Mutating a minibinder against an HTH LytTR-type domain-containing protein

The target is an HTH LytTR-type domain-containing protein from Mycoplasmatota, possibly a single domain of it.

Target sequence: MIEYLTNHREGTIIYQTDGFYISKYSLLYTIEHLCMEYLFTYSGYRKAVKHVFNFTHLVPIYLDEDLQFIAVKRVRDYDNIFINIKSIDHIEQQKDMLQITFTSGRKLYIKMSLYRYNKLIENLSIIRNTKVKHFH

Starting binder: EEYVAFLGLSNEASQEVISELVRNGITVRGQYNEKGNIVMPEKDAQELLARLKRKNPEAYRRAQRIIARDRREQAAAAQ

Co-folded model of the target and the binder:
Amino acid sequence: MIEYLTNHREGTIIYQTDGFYISKYSLLYTIEHLCMEYLFTYSGYRKAVKHVFNFTHLVPIYLDEDLQFIAVKRVRDYDNIFINIKSIDHIEQQKDMLQITFTSGRKLYIKMSLYRYNKLIENLSIIRNTKVKHFH
Amino acid sequence: EEYVAFLGLSNEASQEVISELVRNGITVRGQYNEKGNIVMPEKDAQELLARLKRKNPEAYRRAQRIIARDRREQAAAAQ
Repeated sequence: MIEYLTNHREGTIIYQTDGFYISKYSLLYTIEHLCMEYLFTYSGYRKAVKHVFNFTHLVPIYLDEDLQFIAVKRVRDYDNIFINIKSIDHIEQQKDMLQITFTSGRKLYIKMSLYRYNKLIENLSIIRNTKVKHFH
Repeated sequence: EEYVAFLGLSNEASQEVISELVRNGITVRGQYNEKGNIVMPEKDAQELLARLKRKNPEAYRRAQRIIARDRREQAAAAQ
């Protein structure tokens, strides 16, 4: 199961439950191609989400029941991270940071309030519920 | 399969060799051990080097120099 993706030197590192892989492809390219496996483009998806829900910043991505991503920063920010919330075991607030513990035990620290995190989860839930209604 | 430190390297040298591989379009798969070091089966690490040598002999020579340097530094630190 994918846990999170981020830029890594010349490409992208994808952290998984039992390991990682590193490729030359940028984070954005990697997300675009992951979305294409589900027959949509990330750019078209963001445009649609803005039109329907007026979400414009840190737009969550629903792919399937096991792959649901939030973004920590803007898509083009080098220090952006896409986190699969389905791989999260628990989250702890530590001052101005969130410590995310994945089911593998891997930890990730992000600069985000718990309030902001919960808003992203709510937005993701709204997107998921709309997709399920229209495609069921 | 036994997972061992990537080419017997320190974490810094492992990252340098991985950069040569990825720059040349070679995807690298592995695990992190509890110390945060990169581990994989030795045969997989040797196959990555063989692929680099075929794709870009100059990059392969740079990787070999990194490996040799790191071995000398590790040997020196053990004394």

All structures and binding effects here come from computation rather than measurement.

1. Q15->L, I26->L and V28->I give far lower predicted affinity than the starting binder, which remains the working design. Binder Q15, in the first helix, hydrogen-bonds to target H8, loop residue I26 grazes target I22, and V28 pairs its backbone with that same I22. The variant cannot be placed reliably on the target. Leucine's side chain cannot hydrogen-bond, but the contacts do not reveal which mutation is responsible.

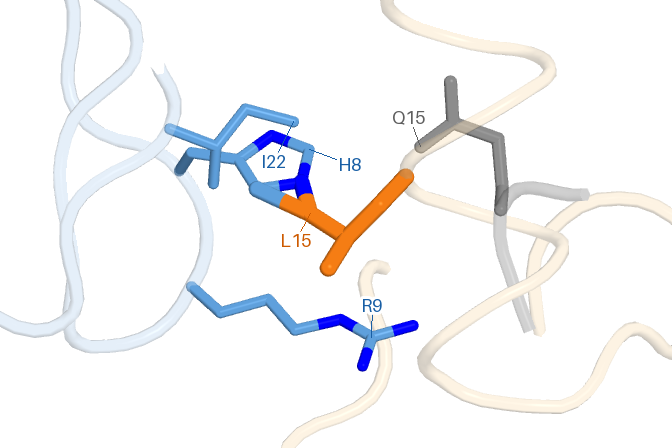
Q15->L, with the old side chain in gray, the new one in orange, and target H8, R9 and I22 in blue. Here and below, any dashes link polar atoms that lie close in one sampled model; the text follows the consensus of the predictions, so the two can differ.

2. With Q15->K, S19->D and Q31->W, predicted affinity is higher, and this becomes the working design. Binder S19 hydrogen-bonds to target E10, whereas D19 forms a salt bridge with target R9 and takes over the bond to H8, leaving K15 without a steady partner. W31 still rests against target D18 but loses glutamine's bond to its backbone. Elsewhere, binder I18 meets target F20, T27 meets target S23, and Y32 pairs backbones with target D18, while binder R23 loses its salt bridge to E10. Putting a carboxylate beside an arginine plausibly helps, though its share is not isolated.

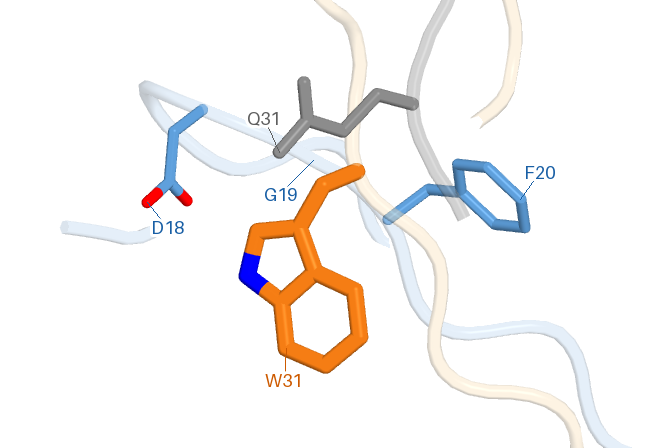
Q31->W beside target D18, G19 and F20.

3. V28->M, R29->F and Y32->L lower predicted affinity sharply. All lie in the binder's first strand, where V28 and Y32 make backbone hydrogen bonds to target I22 and D18, and R29 lies against target Y21. No dependable complex emerges. Backbone bonds need no particular side chain, but valine favors strand geometry more than methionine does, so the pairing may suffer indirectly.

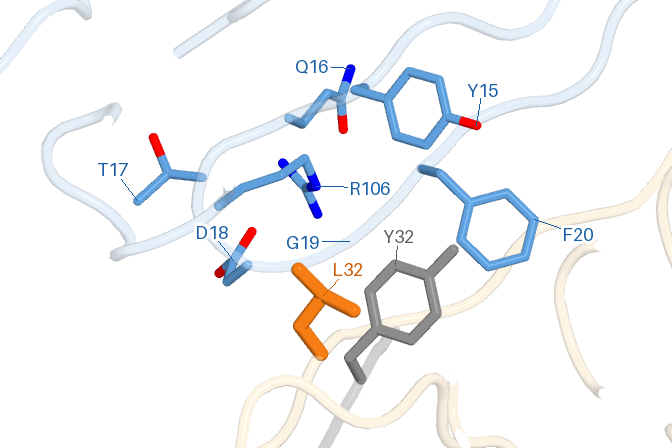
Y32->L with target residues Y15 through F20 and R106.

4. For G25->W and T27->M, predicted affinity is much lower. In this binder loop, G25 brushes target K24 and T27 sits against target S23. The variant's binding mode is uncertain, but two bulkier side chains could crowd the turn from helix to strand, where glycine's backbone freedom may be useful.

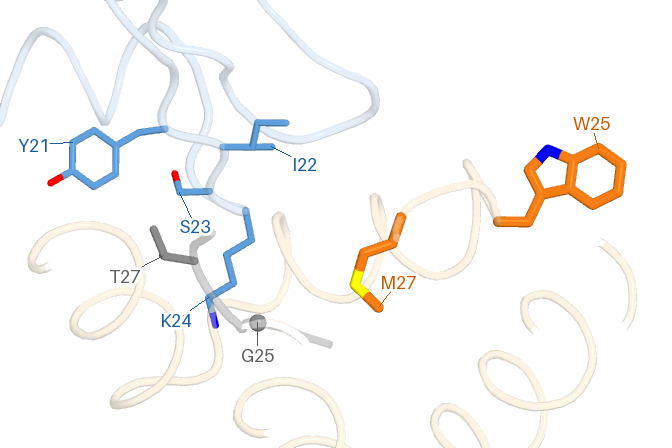
G25->W and T27->M overlaid on the earlier pose, near target Y21, I22, S23 and K24.

5. R29->V with Y32->T leaves predicted affinity far lower. Binder R29 leans on target Y21, and Y32 contacts target G19 and F20. Both replacements generally suit strands, yet the model finds no convincing placement. One possibility is that valine is too short to cover the Y21 ring as arginine can.

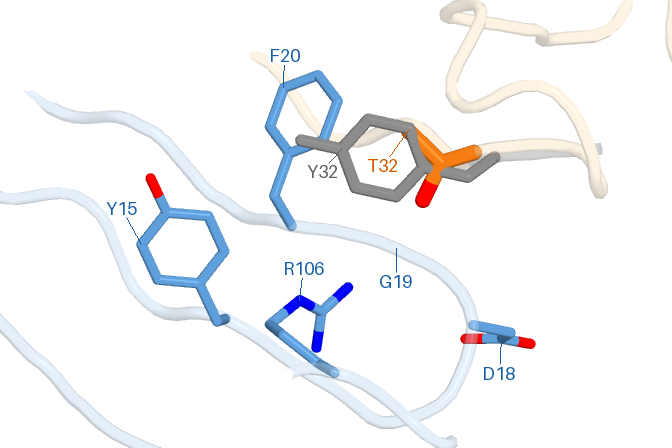
Y32->T superimposed on the earlier pose, with target Y15, D18, G19, F20 and R106.

6. Combining D19->Q and G30->H makes predicted affinity much lower. Binder D19 engages target H8 and R9, while G30 shares a backbone hydrogen bond with target F20. The new contacts are unresolved. Neutral glutamine cannot keep the salt bridge, and histidine adds bulk where the strands meet, so either could contribute.

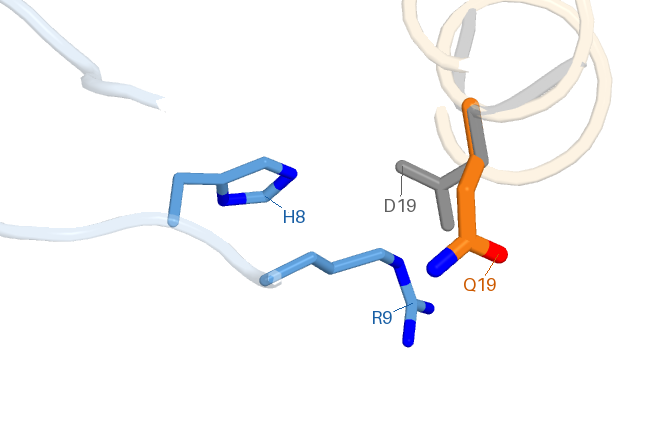
D19->Q laid over the earlier pose, next to target H8 and R9.

7. The variant with I18->D and V22->L has far lower predicted affinity. From the binder's first helix, I18 touches target F20 and V22 nestles against target I22, S23 and K24. Without a trustworthy complex, the explanation is tentative: aspartate puts a charge beside a nonpolar ring, and leucine may fit poorly in valine's space.

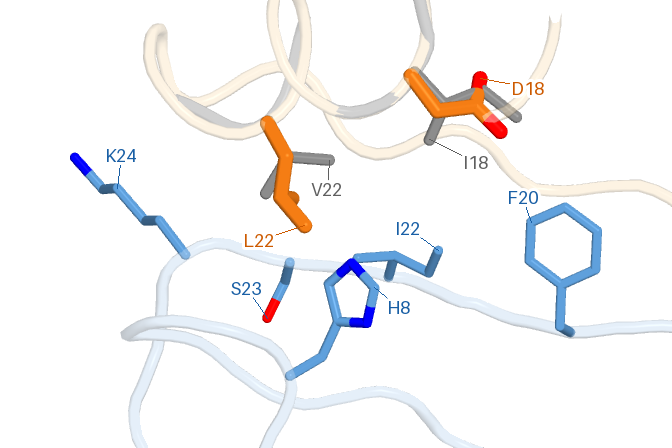
I18->D and V22->L on the earlier pose, with target H8, F20, I22, S23 and K24.

8. D19->Q, T27->S and R29->Y send predicted affinity much lower. The original residues contact target H8 and R9, S23, and Y21, respectively, and the variant has no well-defined position on the target. Glutamine gives up the charge facing R9, serine loses a methyl group, and tyrosine replaces a flexible cation with a ring. Their effects cannot be separated.

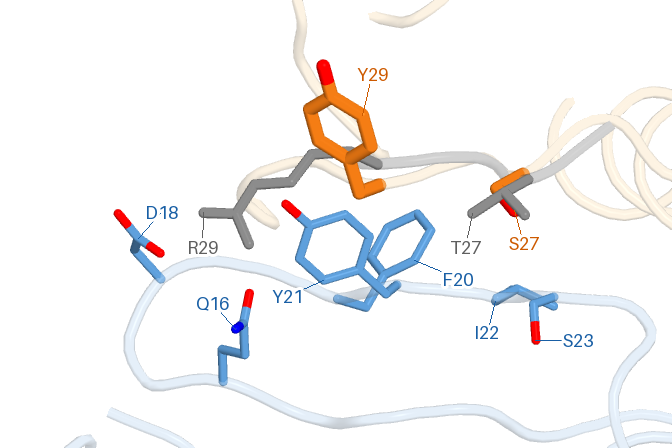
R29->Y and T27->S overlaid on the earlier pose, near target D18, Y21 and S23.

9. With D19->E and R29->Y, predicted affinity is again far lower, and the arrangement stays uncertain. Glutamate preserves the negative charge, so that alone is not enough. Its extra length may misalign it with target H8 and R9, or tyrosine may be a poor substitute for arginine against target Y21.

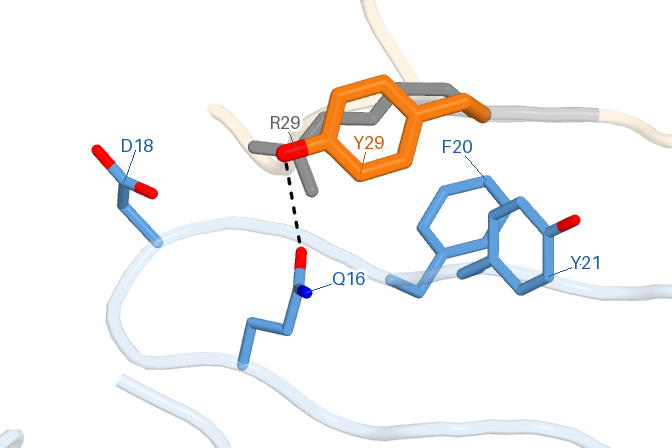
R29->Y with target Q16, D18, F20 and Y21.

10. D19->V, V22->T and R29->Q lower predicted affinity greatly. Here the complex can be modelled. Binder V19 still touches target R9 but loses the salt bridge and the bond to H8. T22 keeps target I22 but lets go of S23 and K24, and Q29 stays against target Y21. The thinner interface suggests that charge at 19 and nonpolar character at 22 may matter, although neither is tested alone.

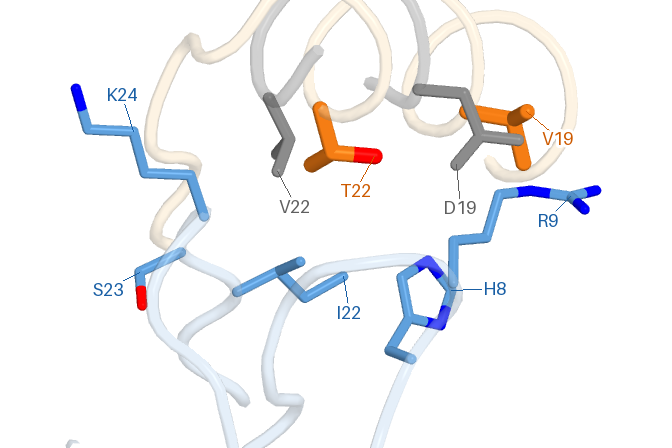
V22->T and D19->V beside target H8, R9, I22, S23 and K24.

11. After V22->Y and G25->A, predicted affinity is much lower. Binder V22 fits against target I22 through K24, and G25 skims K24. No reliable binding geometry results, perhaps because a large ring pushes the helix away or alanine restricts the adjoining loop.

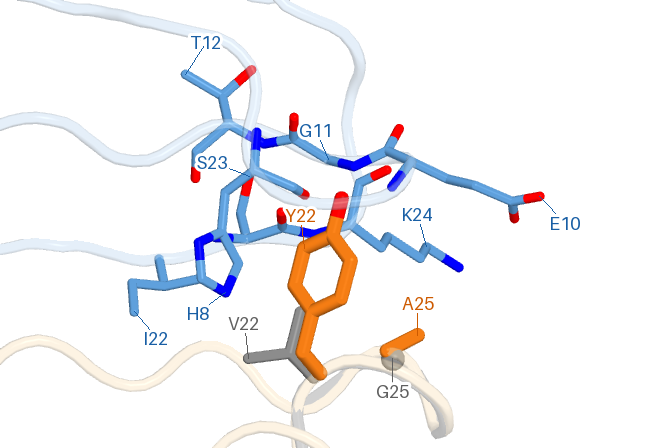
V22->Y and G25->A on the earlier pose, with target residues including I22, S23 and K24.

12. G30->D and Y32->W yield far lower predicted affinity. Binder G30 and Y32 bond through their backbones to target F20 and D18, and whether those bonds survive is unclear. As with histidine earlier, a side chain at 30 may obstruct the pairing, though the larger ring at 32 could also interfere.

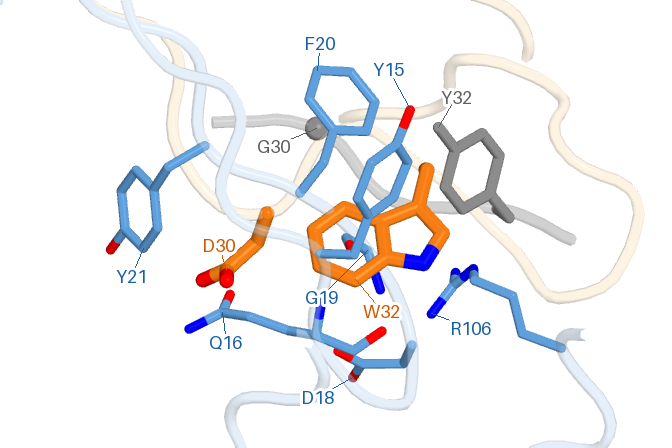
Y32->W and G30->D superimposed on the earlier pose, near target D18, G19, F20 and Y21.

13. A5->D and A63->I give higher predicted affinity, and both join the working design. Binder position 5 is in a loop and 63 is in the third helix, and neither holds a steady target contact before or after. An effect on the binder's own fold or charge is conceivable, but the contacts do not explain the gain.

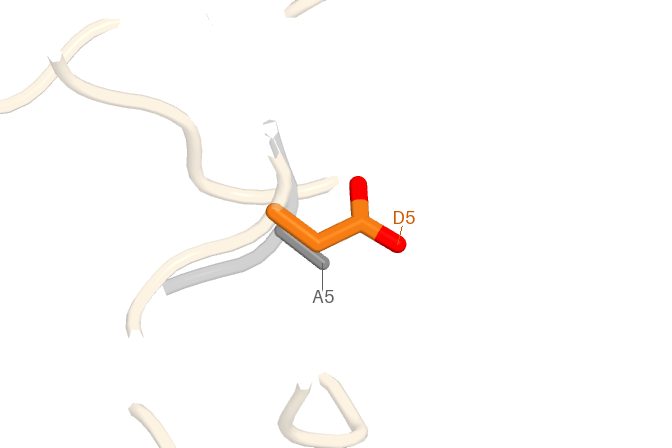
A5->D, with no target residue close enough to draw.

14. For E1->Q and Y32->E, predicted affinity is higher, so both are carried forward. Binder position 1 has no lasting target contact either way. E32 only grazes target F20, giving up tyrosine's packing and its backbone bond to target D18, and binder I18 also loses F20. Meanwhile W31 gains a hydrogen bond to target D18 and contact with G19. Better seating of the tryptophan may outweigh the losses, though neither mutation is isolated.

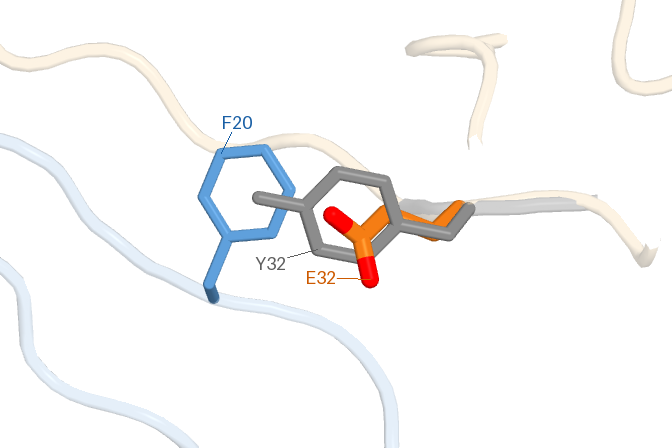
Y32->E beside target F20, with the old binder laid onto the new pose.

15. G25->S, V28->I and I38->L result in lower predicted affinity. Binder S25 now rests against target K24 and hydrogen-bonds to it, I28 keeps the backbone bond to target I22, and L38, in the second strand, still meets target F20. However, binder V22 loses contact with target S23. Small shifts in packing may cost more than the added hydrogen bond returns.

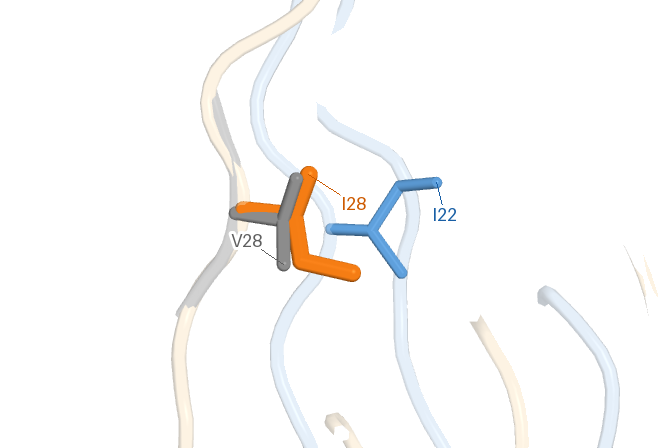
V28->I next to target I22.

16. V22->L with E32->L makes predicted affinity far lower, and no credible complex is found. In the working design, V22 sits against target I22, S23 and K24, whereas E32 only brushes target F20. That makes a misfit at 22 the more natural suspect, without excluding the change at 32.

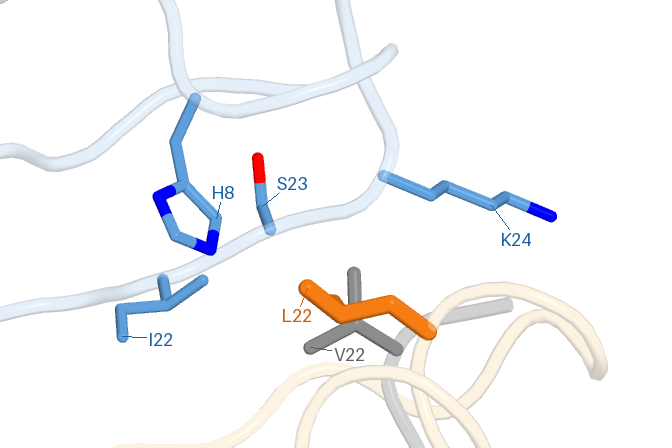
V22->L with target H8, I22, S23 and K24.

The best design overall is variant 14, with far higher predicted affinity than the start and a confidently modelled interface. It carries E1->Q, A5->D, Q15->K, S19->D, Q31->W, Y32->E and A63->I.

Final sequence: QEYVDFLGLSNEASKEVIDELVRNGITVRGWENEKGNIVMPEKDAQELLARLKRKNPEAYRRIQRIIARDRREQAAAAQ

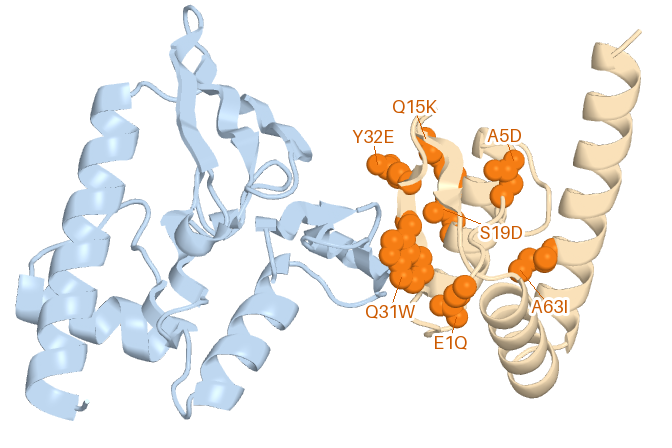
The final complex, with the target pale blue, the binder pale orange, and side chains that differ from the start as orange spheres.

The predictions favor a binder that lays a strand alongside the target's strand and supports it with a helix. Binder V28 and G30 pair backbones with target I22 and F20, which appears to suit a compact strand-former at 28 and glycine at 30. Binder R29 offers a long hydrogen-bond donor that, in the final model, lies on target Y21 and bonds to both Y21 and the D18 backbone. The ring of binder W31 covers target D18 and G19 and hydrogen-bonds to D18, while nonpolar I38 meets target F20 and small T27 meets target S23. On the helix, the favored residues are a short acid at 19, facing target R9, and valine at 22, against target I22 through K24.

The predictions argue against enlarging binder V22 or making it polar, replacing D19 or R29, and adding side chains at G25 or G30. Every variant with such a mutation has lower predicted affinity, although each also carries other mutations. Binder position 32 need not be aromatic, and an extra hydrogen bond does not guarantee a predicted gain.